The target is a substrate binding domain-containing protein from Pseudomonadota.

Target sequence: VTVDLHLGDGYVDVVGQGLDFAIRRGVLADSSLRSRSLGRARRVVCASPAYLAAHGTPQHPDDLAAHDCIVMRFGPDLYADWPFSIDGEPRRVTVRGRRMANDGALVRAWCVAGHGIALKSLVDVEQDLASGALVEVLRAFSPGDVDLQIVYPGNAVQPRRVRALIDRLAQALGGA

Starting binder sequence: NEEDEDDERVFRILPELIKFFLDHLDFDEPDDVVLVIALRDPRKKRSLEELKRELMEQMRRRRQ

In silico complex, binder last:
Amino acid sequence: VTVDLHLGDGYVDVVGQGLDFAIRRGVLADSSLRSRSLGRARRVVCASPAYLAAHGTPQHPDDLAAHDCIVMRFGPDLYADWPFSIDGEPRRVTVRGRRMANDGALVRAWCVAGHGIALKSLVDVEQDLASGALVEVLRAFSPGDVDLQIVYPGNAVQPRRVRALIDRLAQALGGA
Amino acid sequence: NEEDEDDERVFRILPELIKFFLDHLDFDEPDDVVLVIALRDPRKKRSLEELKRELMEQMRRRRQ
Repeated sequence: VTVDLHLGDGYVDVVGQGLDFAIRRGVLADSSLRSRSLGRARRVVCASPAYLAAHGTPQHPDDLAAHDCIVMRFGPDLYADWPFSIDGEPRRVTVRGRRMANDGALVRAWCVAGHGIALKSLVDVEQDLASGALVEVLRAFSPGDVDLQIVYPGNAVQPRRVRALIDRLAQALGGA
Repeated sequence: NEEDEDDERVFRILPELIKFFLDHLDFDEPDDVVLVIALRDPRKKRSLEELKRELMEQMRRRRQ
């Protein structure tokens, strides 16, 4: 089995293009498709309690300029512009720090170890937040949740392999 | 057998790819962003790192 990747916007003709499923934001107008919620996707700004005790807790996104922020890198791209909602308006804040990695697991590990503040998908750090290893900061400035859905053809001809995969993805991503 | 092993590999790779996608999804974008998945011939396997690289390249083109 291979995975074909395609980023697009607007209408996706899953049935007409012979696709197995798609993951999208928002609600479909096309009634020929079924959907299954993956839950509310969001990213969290987080740090360990030890880091916050040593460096203070930012109270506004602009305070991040005074903090070590652990930044994701992928190839030549540095993802240092973090999204916030400030006074009801979307705004990006450029962060900096001494640590950059192209591996989300390493960014998480550094954050847990107290080396800085990170922006991570909630799905990846949910256990750390529940255990108290990480603490969410700046939640009042979150740009909000996005409902994500798996969309697929609504008929009964979908292969059992594809249905099993959709079920596992929904459980792994949405049930958390 | 090879098909069972390939299925198990896909079941491991896709959640990680989707988590990676969620880490890099720009929630400020007004347009719907769609990640399309098609399960095809296993003889053309790509690694998780190759899939991540392709996804980031597509995101870069979209933002230009």

Every structure and binding change described here is a computational prediction, not an observation.

## Mutant 1

Up, down, or flat: predicted binding after the binder substitutions D23Y, D28Y and R62L?

Prediction: Flat. In the binder's first helix, D23 forms a salt bridge with target K120 but sits near the like-charged target D124. Y23 gives up both and rests against target M72. In the following loop, Y28 trades a salt bridge with target R92 for contact with target Y79, while L62, in the second helix, meets target L7 instead of D9. Gains and losses may cancel. The starting design remains the parent sequence, the one to beat.

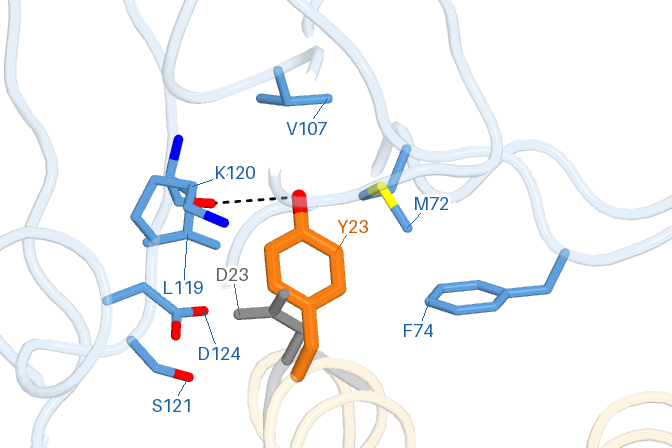
D23Y near target M72, K120 and D124, with the old side chain gray, the new one orange and target residues blue. Each close-up shows one of several predicted models, with close polar atoms joined by dashes; the text counts only contacts that most of the models share.

## Mutant 2

True or false: V36G with A38R weakens predicted binding.

Prediction: False, binding strengthens. Both positions lie on the binder's strand, which pairs with target strands through backbone hydrogen bonds. G36 loses valine's packing against target H6 and L19 but keeps the backbone bond to H6. Where A38 only grazed the target, R38 reaches G18 and L19 and makes both a backbone bond and a salt bridge with target D4. Better strand pairing is a plausible cause, though neither substitution is tested alone. Both enter the parent sequence.

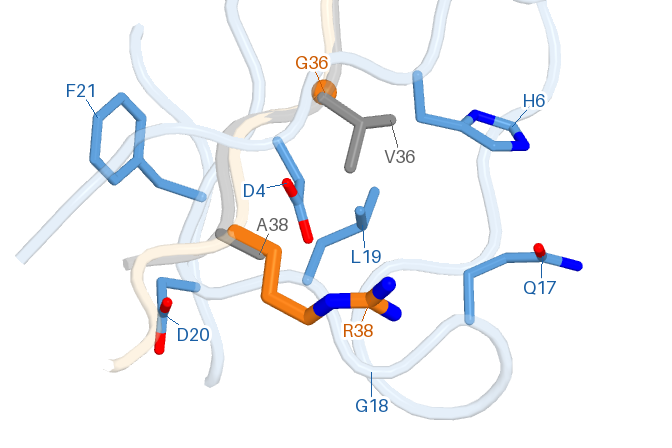
V36G and A38R beside target D4, H6, G18 and L19.

## Mutant 3

Could you tell me whether R38P with R63L improves predicted affinity?

Prediction: No, affinity drops. The mutant has no reliable modelled placement, so its contacts are unknown. Proline lacks both the backbone NH used in strand pairing and a positive charge for target D4, making it the likelier culprit. However, replacing R63, which lies against target Y79 from the second helix, may also matter. The parent sequence stays.

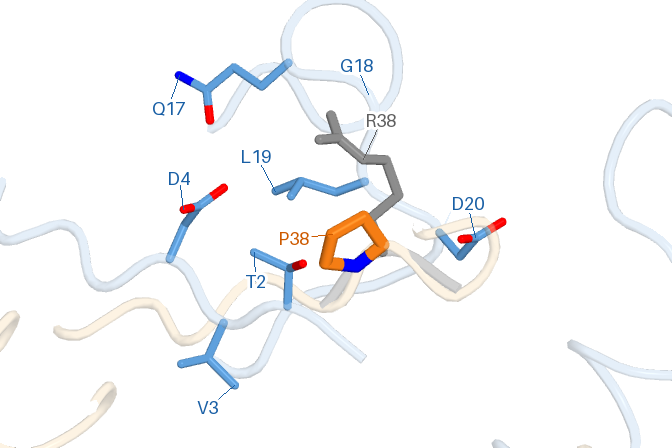
R38P with target D4, G18 and L19.

## Mutant 4

What is the predicted binding verdict on D26E, R46V and M56S?

Prediction: Indifferent, with no real change. In the binder's loops, E26 keeps the negative charge and the salt bridge with target R92, and V46 settles against target T2. In the second helix, the short S56 loses methionine's contact with target F74, apparently at little net cost. None is kept.

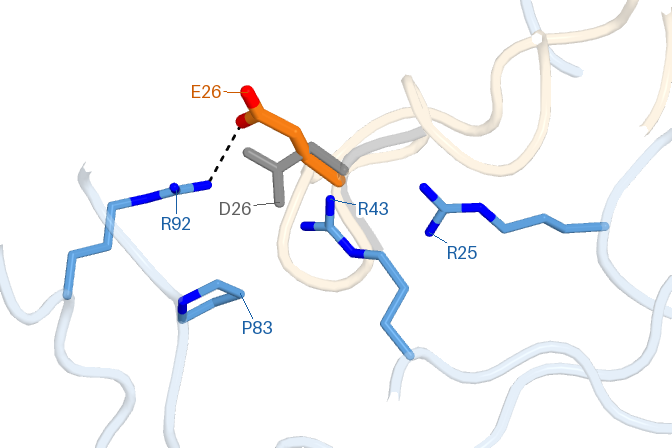
D26E near target R25, R43 and R92.

## Mutant 5

After L25F and R53E, is the binder expected to attach better?

Prediction: No, about as before. Loop position 25 bonds to target R43 through its backbone, which phenylalanine does as readily as leucine. In the second helix, E53 touches target F74 where arginine had no lasting partner, but it adds no salt bridge. The parent sequence is unchanged.

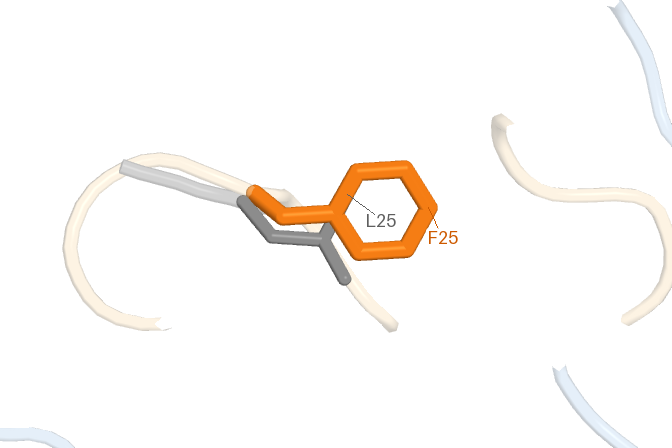
L25F, with no target residue near enough to be drawn.

## Mutant 6

Does the mutant with L14F and Q58I retain, exceed, or fall short of the parent sequence's predicted binding?

Prediction: It falls short. Binder L14, in the first helix, fits against hydrophobic target V3, L165 and L169. F14 adds target F21, but neighboring binder I18 loses L169, hinting that the ring crowds the patch. In the second helix, I58 packs against target L5 and L7 but cannot make glutamine's hydrogen bonds to their backbone. Either could be responsible, and both are discarded.

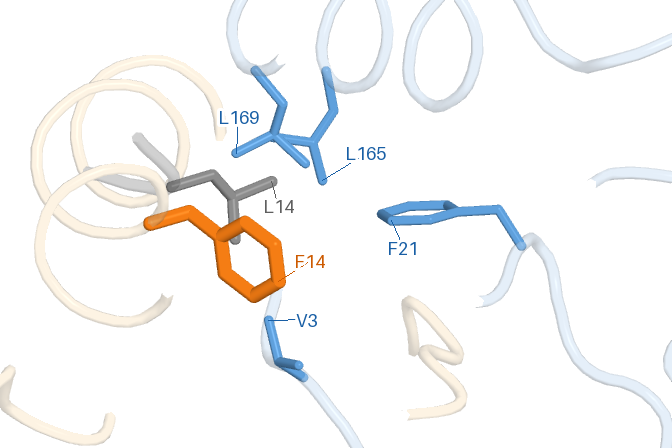
L14F among target V3, F21, L165 and L169.

## Mutant 7

Up, down, or flat: predicted binding after E3D and D23E?

Prediction: Flat. Both first-helix substitutions preserve charge. Binder position 3 goes from brushing target R161 to having no regular contact. The longer E23 loses hydrogen bonds to target R43 and S121, yet keeps the K120 salt bridge and stays near D124. Those hydrogen bonds seem dispensable. The parent sequence stands.

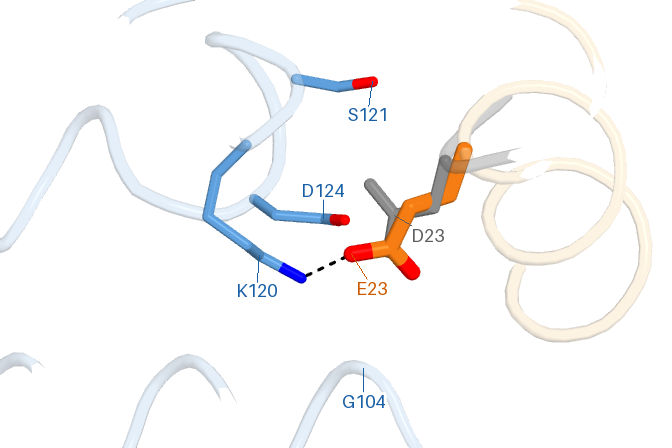
D23E beside target K120, S121 and D124.

## Mutant 8

True or false: F27E with M59R weakens predicted binding.

Prediction: False, it barely shifts. The binder's loop residue F27 lies across target R25, A41, R42, R43 and V146. E27 exchanges all this for a salt bridge with R43, suggesting that this arginine-rich surface accepts an acid in place of a ring. In the second helix, R59 leaves target L7 and hydrogen-bonds to Y79. Neither is carried forward.

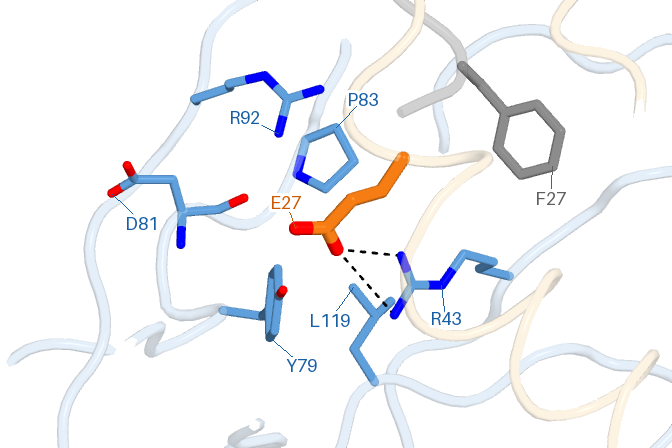
F27E near target R43, P83 and R92, with the old binder superimposed on the new pose.

## Mutant 9

Would you say L25D with G36H improves predicted affinity?

Prediction: No, affinity drops. Loop residue D25 and strand residue H36 keep their backbone bonds to target R43 and H6, respectively, and H36 adds packing against target H6, V12 and L19. Meanwhile binder L22 and D23 lose backbone bonds to target S121. Bulk at 36 may disturb the fit, consistent with the earlier gain when valine gave way to glycine, but the new charge at 25 could also be costly. Both are dropped.

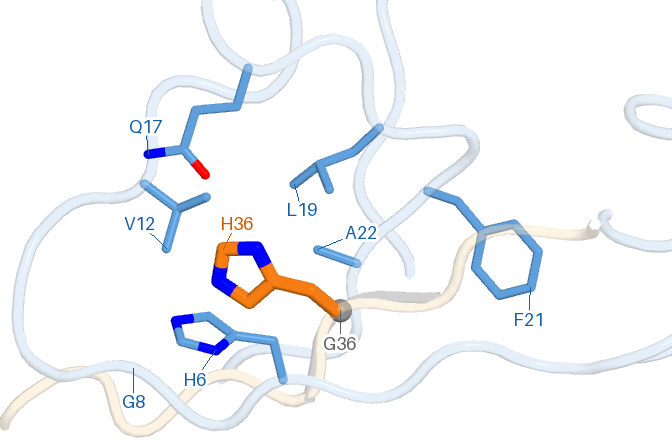
G36H beside target H6, V12 and L19.

## Mutant 10

What is the predicted binding verdict on L39M with L55I?

Prediction: Indifferent. On the binder's strand, M39 preserves leucine's contacts with target V1 and L165 and its backbone bond to D20, and also reaches R161 and V162. In the second helix, I55 sits more closely against target L5. These similar hydrophobic side chains appear interchangeable, and the parent sequence stays.

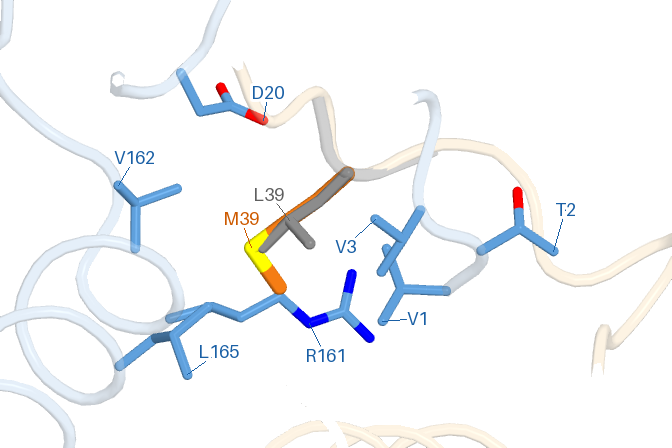
L39M among target V1, D20, R161, V162 and L165.

## Mutant 11

After F27P and P42S, is the binder expected to attach better?

Prediction: Yes, it attaches better. P27 leaves phenylalanine's site for target P83 and R92, and may stiffen its loop, while nearby binder D31 gains a salt bridge with target R25. Just beyond the binder's strand, P42 hardly reached the target, whereas S42 pairs its backbone with target V1 and packs against T2. Removing this proline frees a backbone NH and plausibly extends the strand pairing. The two effects cannot be separated, and both substitutions join the parent sequence.

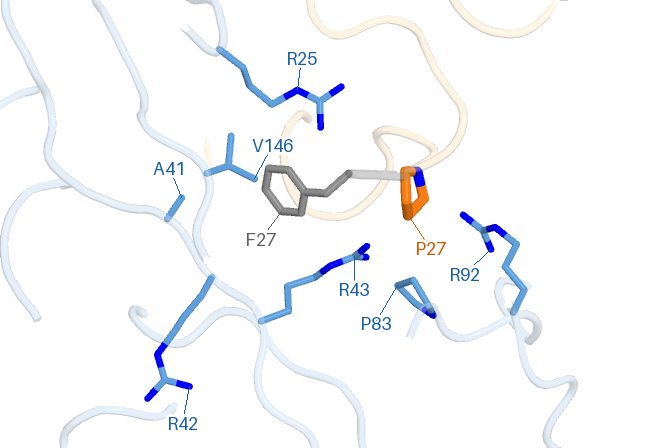
F27P with target R25, R43, P83 and R92.

## Mutant 12

Does the mutant with D28E and D32G retain, exceed, or fall short of the parent sequence's predicted binding?

Prediction: It retains it. Both lie in the loop before the binder's strand. E28 keeps the salt bridge with target R92. G32 removes a negative charge near target D9, but also loses side-chain contacts with target G10, leaving only the backbone bond. Relief and loss may balance. Neither is adopted.

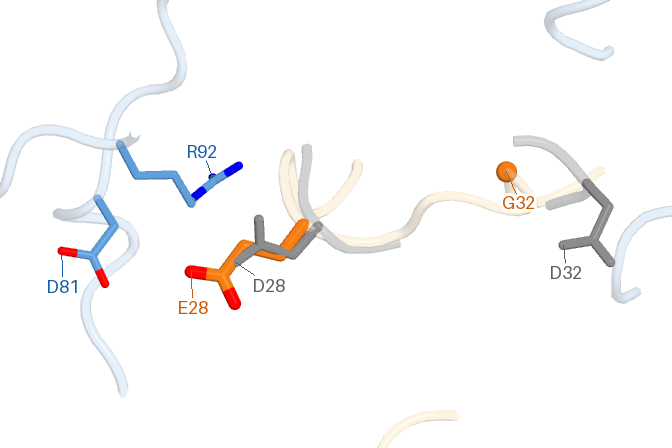
D32G and D28E, with target D81 and R92 drawn and the old binder overlaid on the new pose.

## Mutant 13

Up, down, or flat: predicted binding after H24V, L25F and K52Q?

Prediction: Flat. At the end of the first helix, V24 meets target Y79 as histidine did, and loop residue F25 takes over leucine's packing against target R25. Q52, in the second helix, loses contact with target F74, which evidently matters little in this combination. The parent sequence holds.

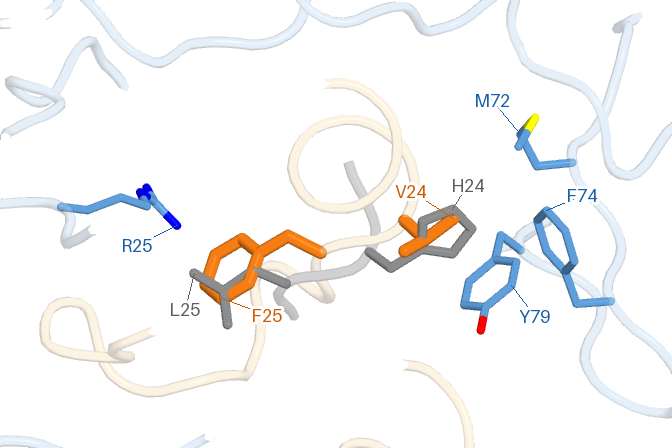
H24V and L25F near target R25, F74 and Y79.

## Mutant 14

True or false: R9Y, R38K and Q58I together weaken predicted binding.

Prediction: False, it hardly moves. In the first helix, Y9 replaces a hydrogen bond to target V1 with packing. On the strand, K38 keeps the positive charge, the backbone bond to target D4 and the contact with L19. I58 again forfeits the hydrogen bonds to target L5 and L7, now without a net penalty. That points toward L14F in mutant 6, although the backgrounds differ. None is retained.

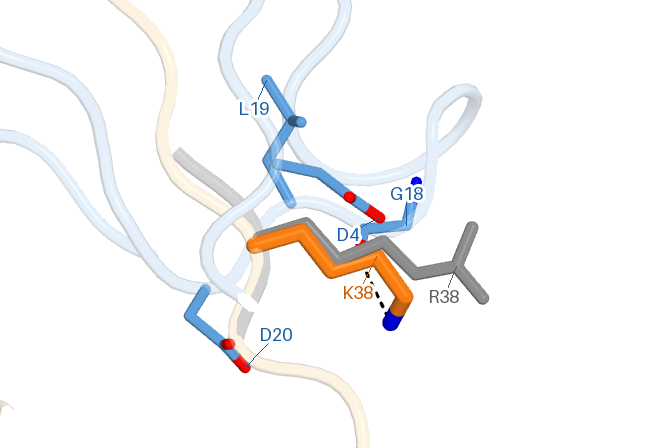
R38K beside target D4, G18 and L19.

## Mutant 15

Could you tell me whether S47T with M59R improves predicted affinity?

Prediction: No, affinity is steady. Binder loop position 47 has no consistent target contact as serine or threonine. In the second helix, R59 lies against target L7, its long aliphatic stem presumably standing in for methionine. The parent sequence remains.

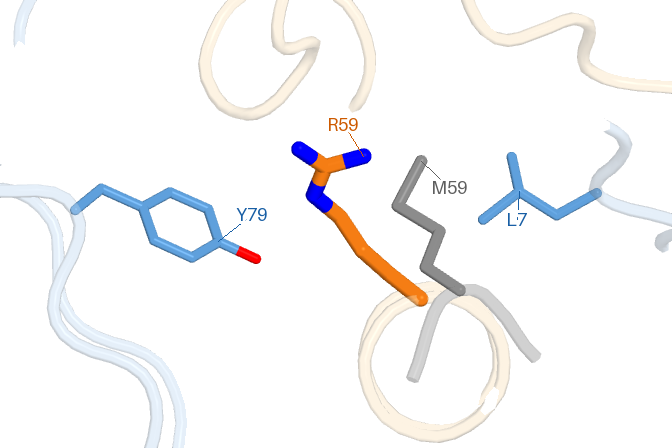
M59R near target L7 and Y79.

## Mutant 16

What is the predicted binding verdict on P15V, H24V and V34A?

Prediction: Favorable, with stronger binding. V15 touches target L169 and A172 less than proline did, but binder F11, a turn away, now packs against both. Removing a mid-helix proline may let the first helix seat better. V24 still meets target Y79 and brought no gain as part of mutant 13. On the strand, the smaller A34 loses target R24 but keeps V12 and the backbone bond to G8. No single substitution can be credited, and all three enter the parent sequence.

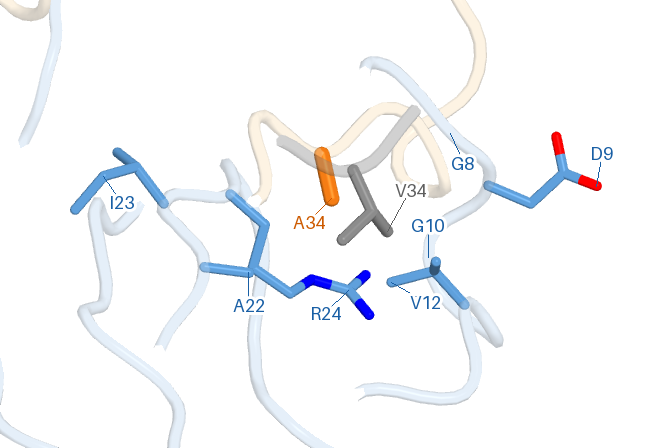
V34A near target G8, V12 and R24.

## Mutant 17

After D31A and Q58K, is the binder expected to attach better?

Prediction: No, about as before. In the loop, A31 loses a backbone bond to target R24 and only skims R25. In the second helix, K58 gives up glutamine's hydrogen bonds but still lies along target L5 and L7, again suggesting that packing can suffice there. Neither is kept.

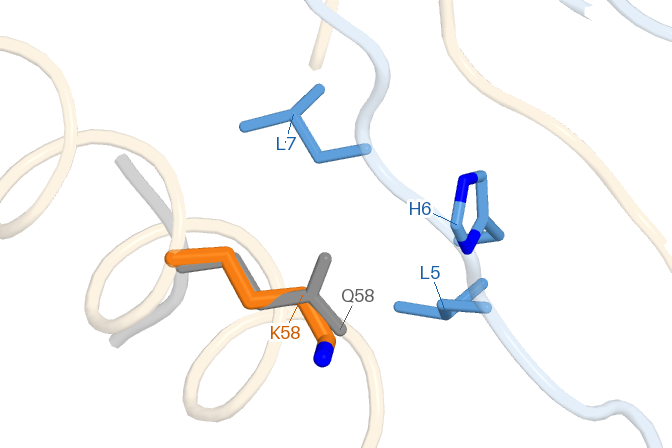
Q58K alongside target L5, H6 and L7.

## What this target wants

The best design is mutant 16, predicted to bind far better than the start. It carries P15V, H24V, F27P, V34A, V36G, A38R and P42S.

Final binder sequence: NEEDEDDERVFRILVELIKFFLDVLDPDEPDDVALGIRLRDSRKKRSLEELKRELMEQMRRRRQ

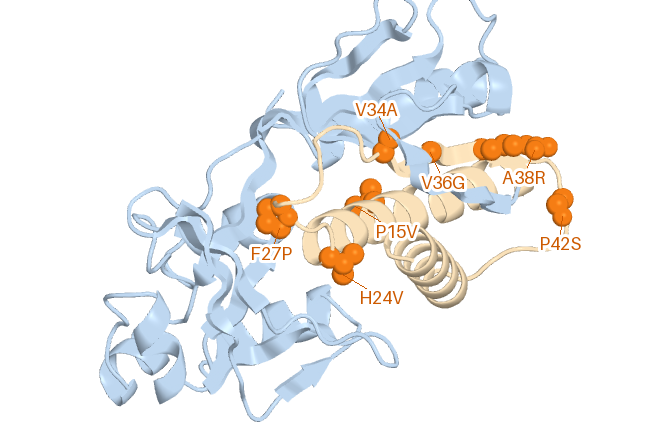
The final complex, with the target pale blue, the binder pale orange and side chains that differ from the start as orange spheres.

The predictions favor a binder strand, positions 34 to 40, whose backbone pairs with target T2 to G8 on one side and D20 to I23 on the other. They favor small residues at binder positions 34 and 36, arginine or lysine at 38, and leucine or methionine at 39.

In the modelled complex, hydrophobic binder residues F11, L14 and I18 cover the target's L165, L169 and L173 patch, while L51, L55 and M59 cover target V3, L5 and L7. Acids at binder positions 6 to 8 meet target R161 and R168, an acid at 23 meets K120, and acids at 26 and 28 meet R92.

The predictions lean against proline at binder positions 15, 38 and 42, though it suits the loop at 27, and against bulky rings at 14 and 36. These preferences are inferred from substitutions made in groups. Extra contacts alone do not ensure stronger predicted binding: room for the backbone to pair and the helix to settle appears to matter more.